Substitutions in a minibinder against a Helicobacter YlxR domain-containing protein

The starting design was a 94-residue minibinder that set two helices and the loop between them against a YlxR domain-containing protein from Helicobacter.

Target sequence: MKQPKQMRMCVKCRKRFYQKELLRLQSNGYSVCQFSGRGRSFYVCEECLGQPKTLQVIIKMNKLKPSEHHASTLKEIWNLWKK

Starting design: SPEEDLQDFINIFKKFAEGKEEYSYEEIEEVLEILESFIDLNIEDNPKIFKEMKKDIKKAKKKLKKYKNDKKKIKKILKEIEDIIKKAKKKLQQ

Structure prediction before any mutation:
Amino acid sequence: MKQPKQMRMCVKCRKRFYQKELLRLQSNGYSVCQFSGRGRSFYVCEECLGQPKTLQVIIKMNKLKPSEHHASTLKEIWNLWKK
Amino acid sequence: SPEEDLQDFINIFKKFAEGKEEYSYEEIEEVLEILESFIDLNIEDNPKIFKEMKKDIKKAKKKLKKYKNDKKKIKKILKEIEDIIKKAKKKLQQ
């Protein structure tokens, strides 16, 4: 069982956080999505989720095609995470 | 700014090479992927600097994977990565 103090790095600000403080994300090749439980994932802190440059980092990191829908997709994932 | 971002990576790889904190090989690879993404973000604005950096980082990444079980060589390669980033930062300041 993982310890509560597992640390990971936010891809935008590059600071280390406890894993539970971070939104864990994944790319399916078309868009950003929540981590499915398998495969490569990355992490973003809540402060950076509110910054427009964060989406640009996510798109480039995952080689996603530019789309006007990426921002709303990320915001929906963020809202579900904070429930 | 790209200069401030490069300084962040310099500090990160300096800490990896110093070995004062326990960093797994997997964490180092994760940070390298973040660095590669940063390089790609900046190529359009500064292609000569970041294309050279991308090439050098790719070579260092291959070395790191080859010697992932050799802590002494990993430390040397991490220092090489730090120096690659420092070189790119210095060029941006010119």
């Amino acid at each position: 069982m993982k310890q509560p103090k597992q640390m990971r790095m936010c891809v935008k600000c590059r600071k280390r956080f406890y894993q539970k403080e971070l939104l864990r994300l994944q790319s399916n090749g078309y868009s950003v999505c929540q981590f499915s439980g398998r495969g490569r994932s990355f992490y973003v802190c809540e402060e950076c989720l509110g910054q427009p440059k964060t989406l640009q980092v996510i798109i480039k990191m995952n080689k996603l095609k530019p789309s006007e829908h990426h921002a709303s997709t990320l915001k929906e994932i963020w809202n579900l995470w904070k429930k | 700014s790209p200069e401030e971002d490069l300084q962040d990576f310099i500090n990160i790889f300096k800490k990896f090479a110093e070995g004062k904190e326990e960093y797994s090989y997997e964490e180092i690879e994760e940070v390298l992927e973040i660095l590669e993404s940063f390089i790609d973000l900046n190529i359009e604005d500064n292609p000569k600097i970041f294309k050279e950096m991308k090439k050098d980082i790719k070579k260092a990444k291959k070395k790191l994977k080859k010697y992932k079980n050799d802590k002494k060589k990993i430390k040397k390669i991490l220092k090489e990565i730090e120096d690659i980033i420092k070189k790119a930062k210095k060029k941006l300041q010119q």

Binder residues I12, V31 and I34 gathered around the target's M9, with I34 also reaching V11. Basic target residues surrounded this nonpolar patch: R14 met the binder's D5 and F9, R16 met its E21, Y23 and E27, R40 paired with its E33, and K60 lay against its L41. All structures and binding outcomes here were computed from models, not measured.

1. Compared with the starting design, the binder carrying E33->Y showed a predicted gain in affinity. On the second helix, the glutamate had formed a salt bridge with the target's R40, whereas tyrosine lay against both R40 and M61. An aromatic ring can cover an arginine and a methionine together, and removing the charge may also have helped. This variant became the working design.

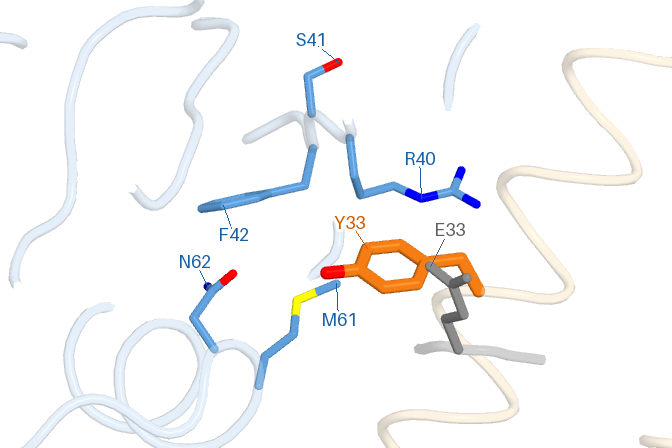
E33->Y near target R40 and M61, with the old side chain gray, the new one orange and target residues blue. Only one of the repeated predictions is pictured each time, with dashes for its possible hydrogen bonds; the discussion ignores those that don't recur across predictions.

2. In modelled binding, E27->Y put the binder on par with the working design. This second-helix position gave up its salt bridge to the target's R16, but the ring touched M7, R8, M9 and R16. Broader packing apparently offset the lost charge pair. E27 was retained.

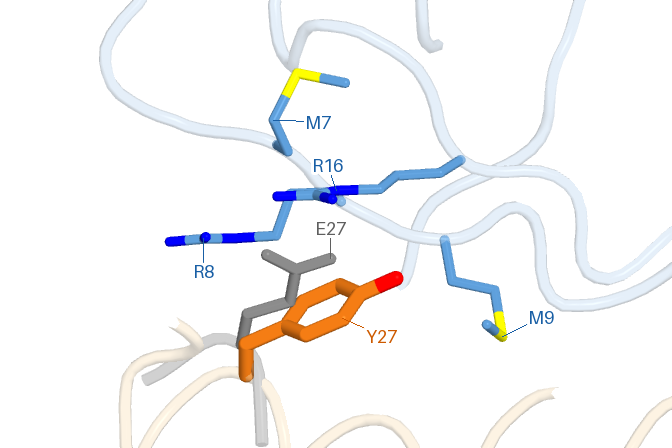
E27->Y beside target M7, R8, M9 and R16.

3. For this binder, Y33->N was predicted to be binding-neutral. Asparagine no longer reached the target's M61, but it stayed against R40 and hydrogen-bonded to it. A small, uncharged polar group thus seemed able to stand in for the ring. The working design kept Y33.

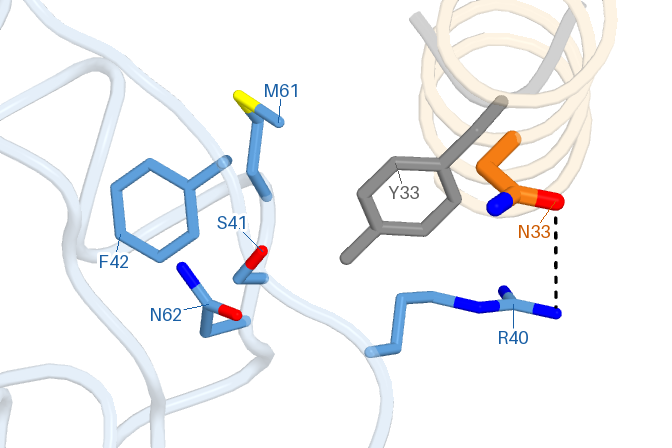
Y33->N near target R40, F42 and M61.

4. The substitution E22->P left the computed stability of the complex about the same. The loop glutamate had only grazed the target's R16, and proline rested against K5 instead. There was probably little to lose at this position, and E22 stayed.

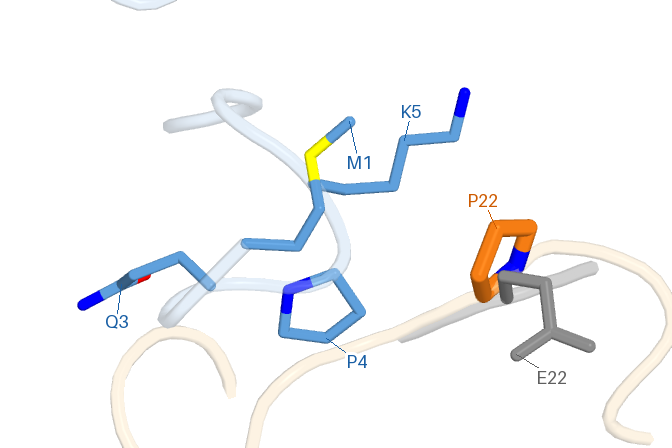
E22->P with target M1, Q3, P4 and K5.

5. Together, E22->W and E27->I were expected to weaken binding. Neither new side chain held a lasting contact with the target, so E27's salt bridge to target R16 and its contact with M7 disappeared. That loss is a plausible cause, although contacts shifted elsewhere and neither substitution was tested alone. Both were dropped.

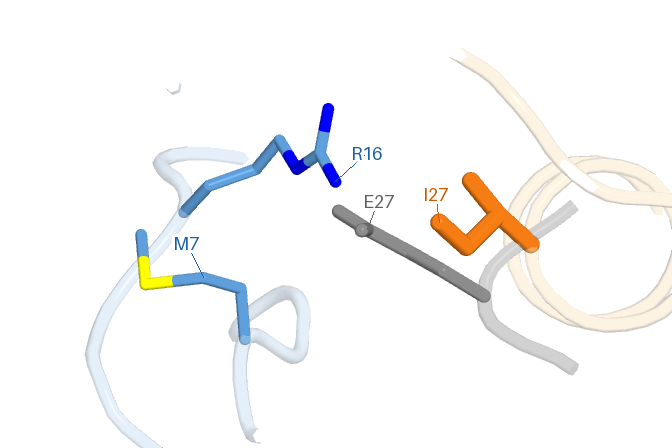
E27->I near target M7 and R16.

6. Relative to the working design, the Y33->D variant showed a predicted loss of affinity. Aspartate formed a salt bridge with the target's R40 but did not reach M61. Since asparagine had given up M61 without penalty, the charge was the likelier problem, perhaps because the ion pair did not repay the cost of taking water from a carboxylate. Y33 remained.

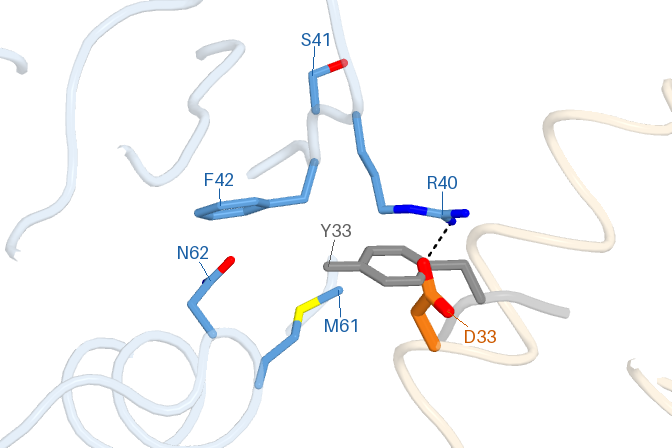
Y33->D near target R40, F42 and M61.

7. E26->Y gave a binder predicted to be roughly equal to the working design. Near the start of the second helix, tyrosine leaned on the target's R8, which the glutamate had scarcely reached. Meanwhile the binder's E30 exchanged its contacts with target R8 and Y43 for a hydrogen bond to the M9 backbone. The changes may have cancelled, and E26 was kept.

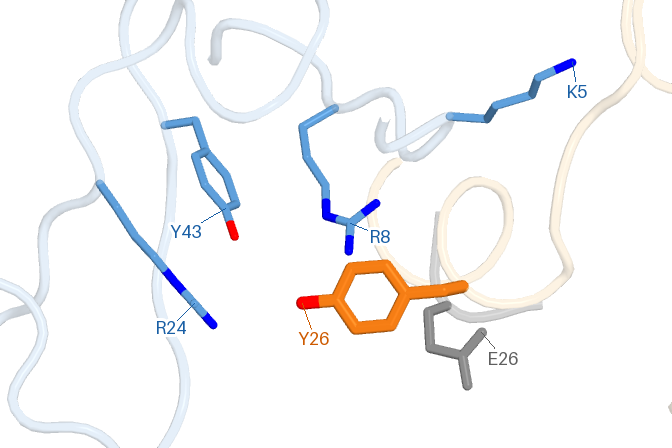
E26->Y with target K5, R8, R24 and Y43.

8. The pair F9->L and Y23->K hindered modelled binding. Leucine preserved the first helix's contact with the target's R14, but in the loop, lysine placed a positive charge beside target R16, where tyrosine had packed. Repulsion is a reasonable explanation, though the smaller leucine or the rearranged contacts of the binder's E30 could have contributed. Neither substitution was carried forward.

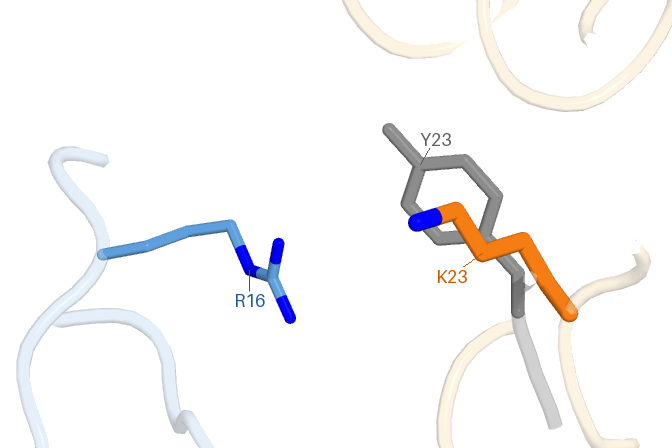
Y23->K beside target R16, with the old binder laid onto the new pose.

9. F9->T destabilized the computed complex. Phenylalanine had lain against the target's R14, which the short threonine hardly reached, and the binder's D8 also lost its salt bridge to that arginine. A large side chain here may hold R14 in place for neighboring acids. F9 was retained.

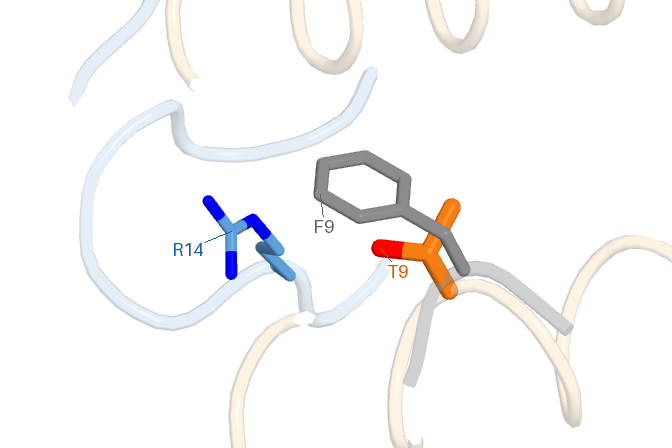
F9->T beside target R14.

10. Combining E22->M with E30->R was expected to weaken binding greatly. No reliable bound arrangement emerged, so the new contacts could not be read. On the second helix, E30 had paired with the target's R8 and touched Y43, and reversing its charge plausibly caused repulsion, although the methionine's share was not isolated. The variant was discarded.

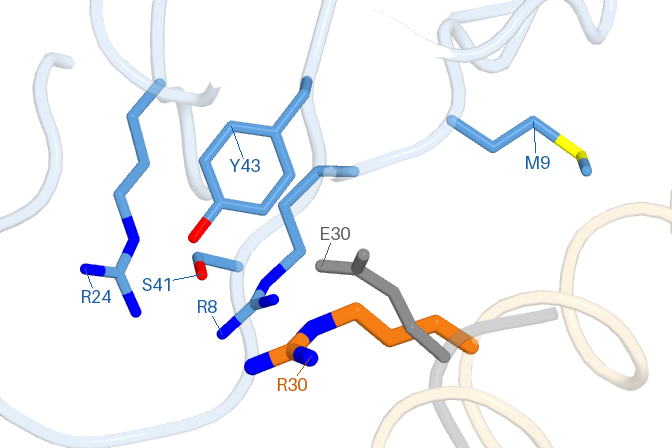
E30->R near target R8, R24 and Y43.

11. Against the working design, the binder carrying E30->D gained predicted affinity. The shorter acid kept the salt bridge to the target's R8 and added one to R40. Bridging these arginines apparently outweighed the loss of its packing against R8 and Y43, and of the contact between binder Y23 and target R16. D30 joined Y33 in the working design.

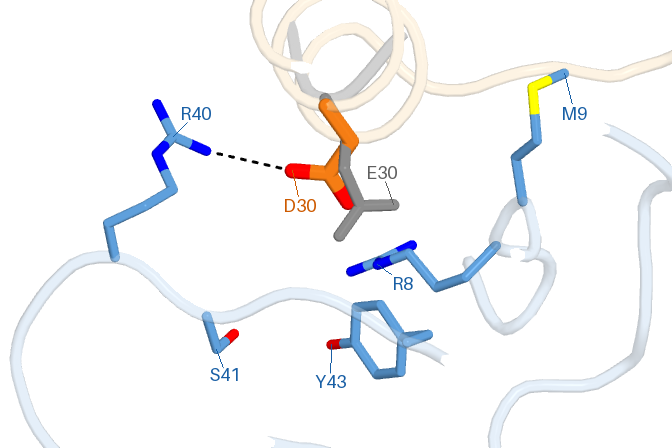
E30->D near target R8, R40 and Y43.

12. With I34->L, the binder about matched the working design in modelled binding. Like isoleucine, leucine reached from the second helix to the target's M9 and V11, suggesting that this patch accepted either shape of aliphatic side chain. I34 stayed.

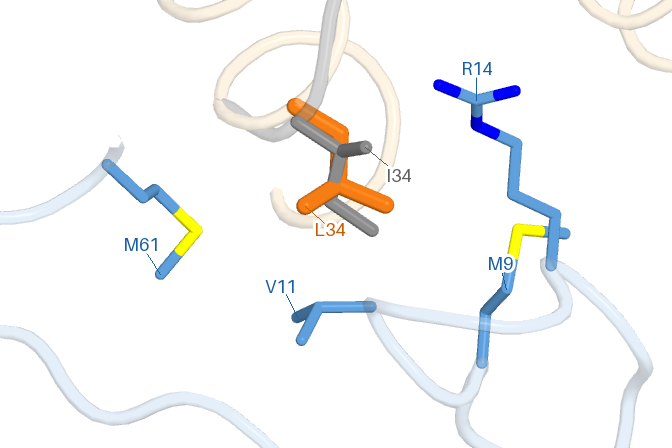
I34->L with target M9, V11, R14 and M61.

13. I34->D was predicted to hinder binding severely. Aspartate lost the target's M9 and only brushed V11 and M61. The binder's Y33 also parted from target M61, and its D8 from R14. Placing a charge against a nonpolar patch probably cost both packing and hydration, and the substitution was rejected.

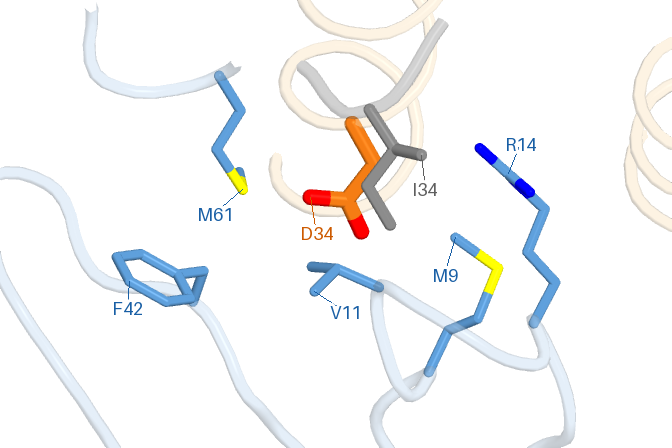
I34->D near target M9, V11 and M61.

14. Made together, D5->E and E21->Y stabilized the modelled complex. On the first helix, glutamate maintained the salt bridge to the target's R14 but no longer packed against it. In the loop, tyrosine replaced a salt bridge to target R16 with packing, a contact well suited to arginine's flat guanidinium group. This variant alone could not divide the credit, and both substitutions entered the working design.

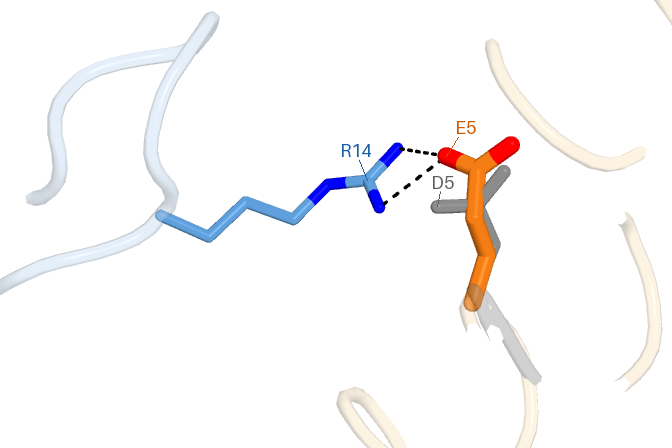
D5->E beside target R14.

15. Y21->F with I34->D was expected to weaken binding sharply. The binder could not be placed with confidence, leaving the fate of its contacts with target R16, M9 and V11 unknown. Because I34->D had been so damaging alone, it was the likely cause, and little could be learned about phenylalanine. Neither was kept.

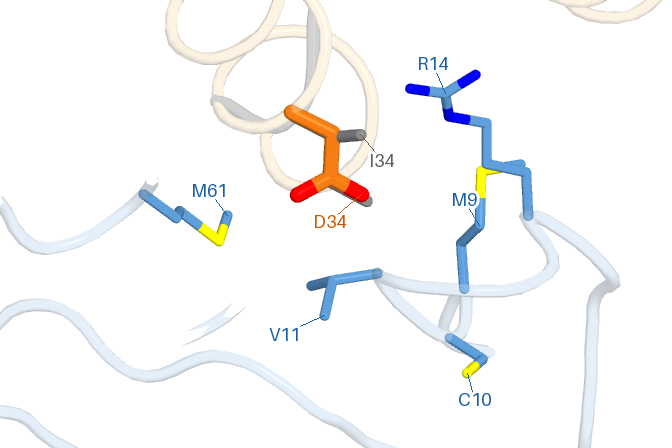
I34->D near target M9 and V11, with the variant laid onto the earlier design's pose.

16. Compared with the working design, the Y21->E variant lost predicted affinity. Glutamate restored the salt bridge to the target's R16, and binder Y23 touched that arginine again, but binder D30 lost its link to target R40. With E5 still present, this reversion indicated that tyrosine itself contributed, perhaps through packing or by influencing how the binder sat. Y21 was retained.

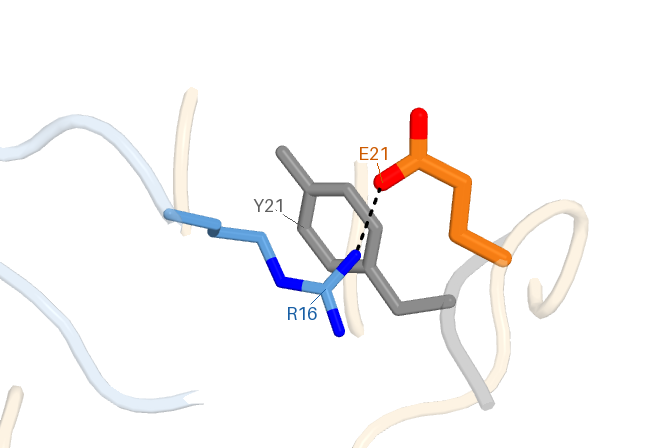
Y21->E beside target R16.

The best design was variant 14, which carried D5->E, E21->Y, E30->D and E33->Y. Its interface was modelled with confidence, and its predicted binding was far better than that of the starting design.

Final design: SPEEELQDFINIFKKFAEGKYEYSYEEIEDVLYILESFIDLNIEDNPKIFKEMKKDIKKAKKKLKKYKNDKKKIKKILKEIEDIIKKAKKKLQQ

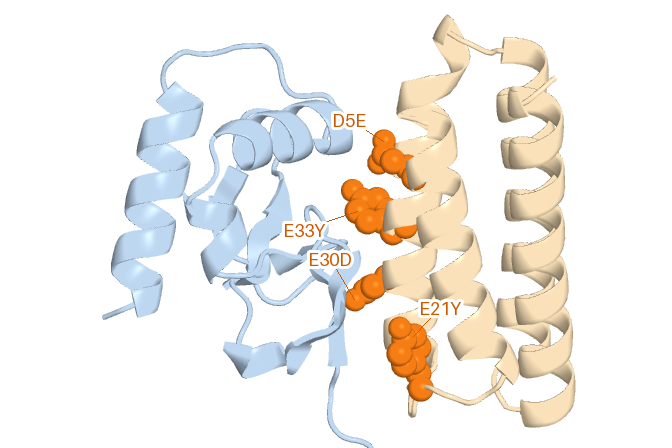
The whole final complex, with the target pale blue, the binder pale orange and side chains that differ from the start as orange spheres.

Overall, the predictions favored a nonpolar center, with binder I12, V31 and I34 covering target M9, and isoleucine or leucine at 34 also meeting V11. Around it they favored acids at binder positions 5 and 30, the first facing target R14 and the second, preferably aspartate, spanning R8 and R40. Position 27 accepted glutamate or tyrosine beside target R16. Not every arginine contact was best made by an acid: the models preferred F9 against target R14, Y21 against R16, and an uncharged tyrosine or asparagine at 33 against R40. They disfavored aspartate at 34, acids at 21 and 33, a small polar residue at 9 and, judging only from paired substitutions, positive charges at 23 and 30.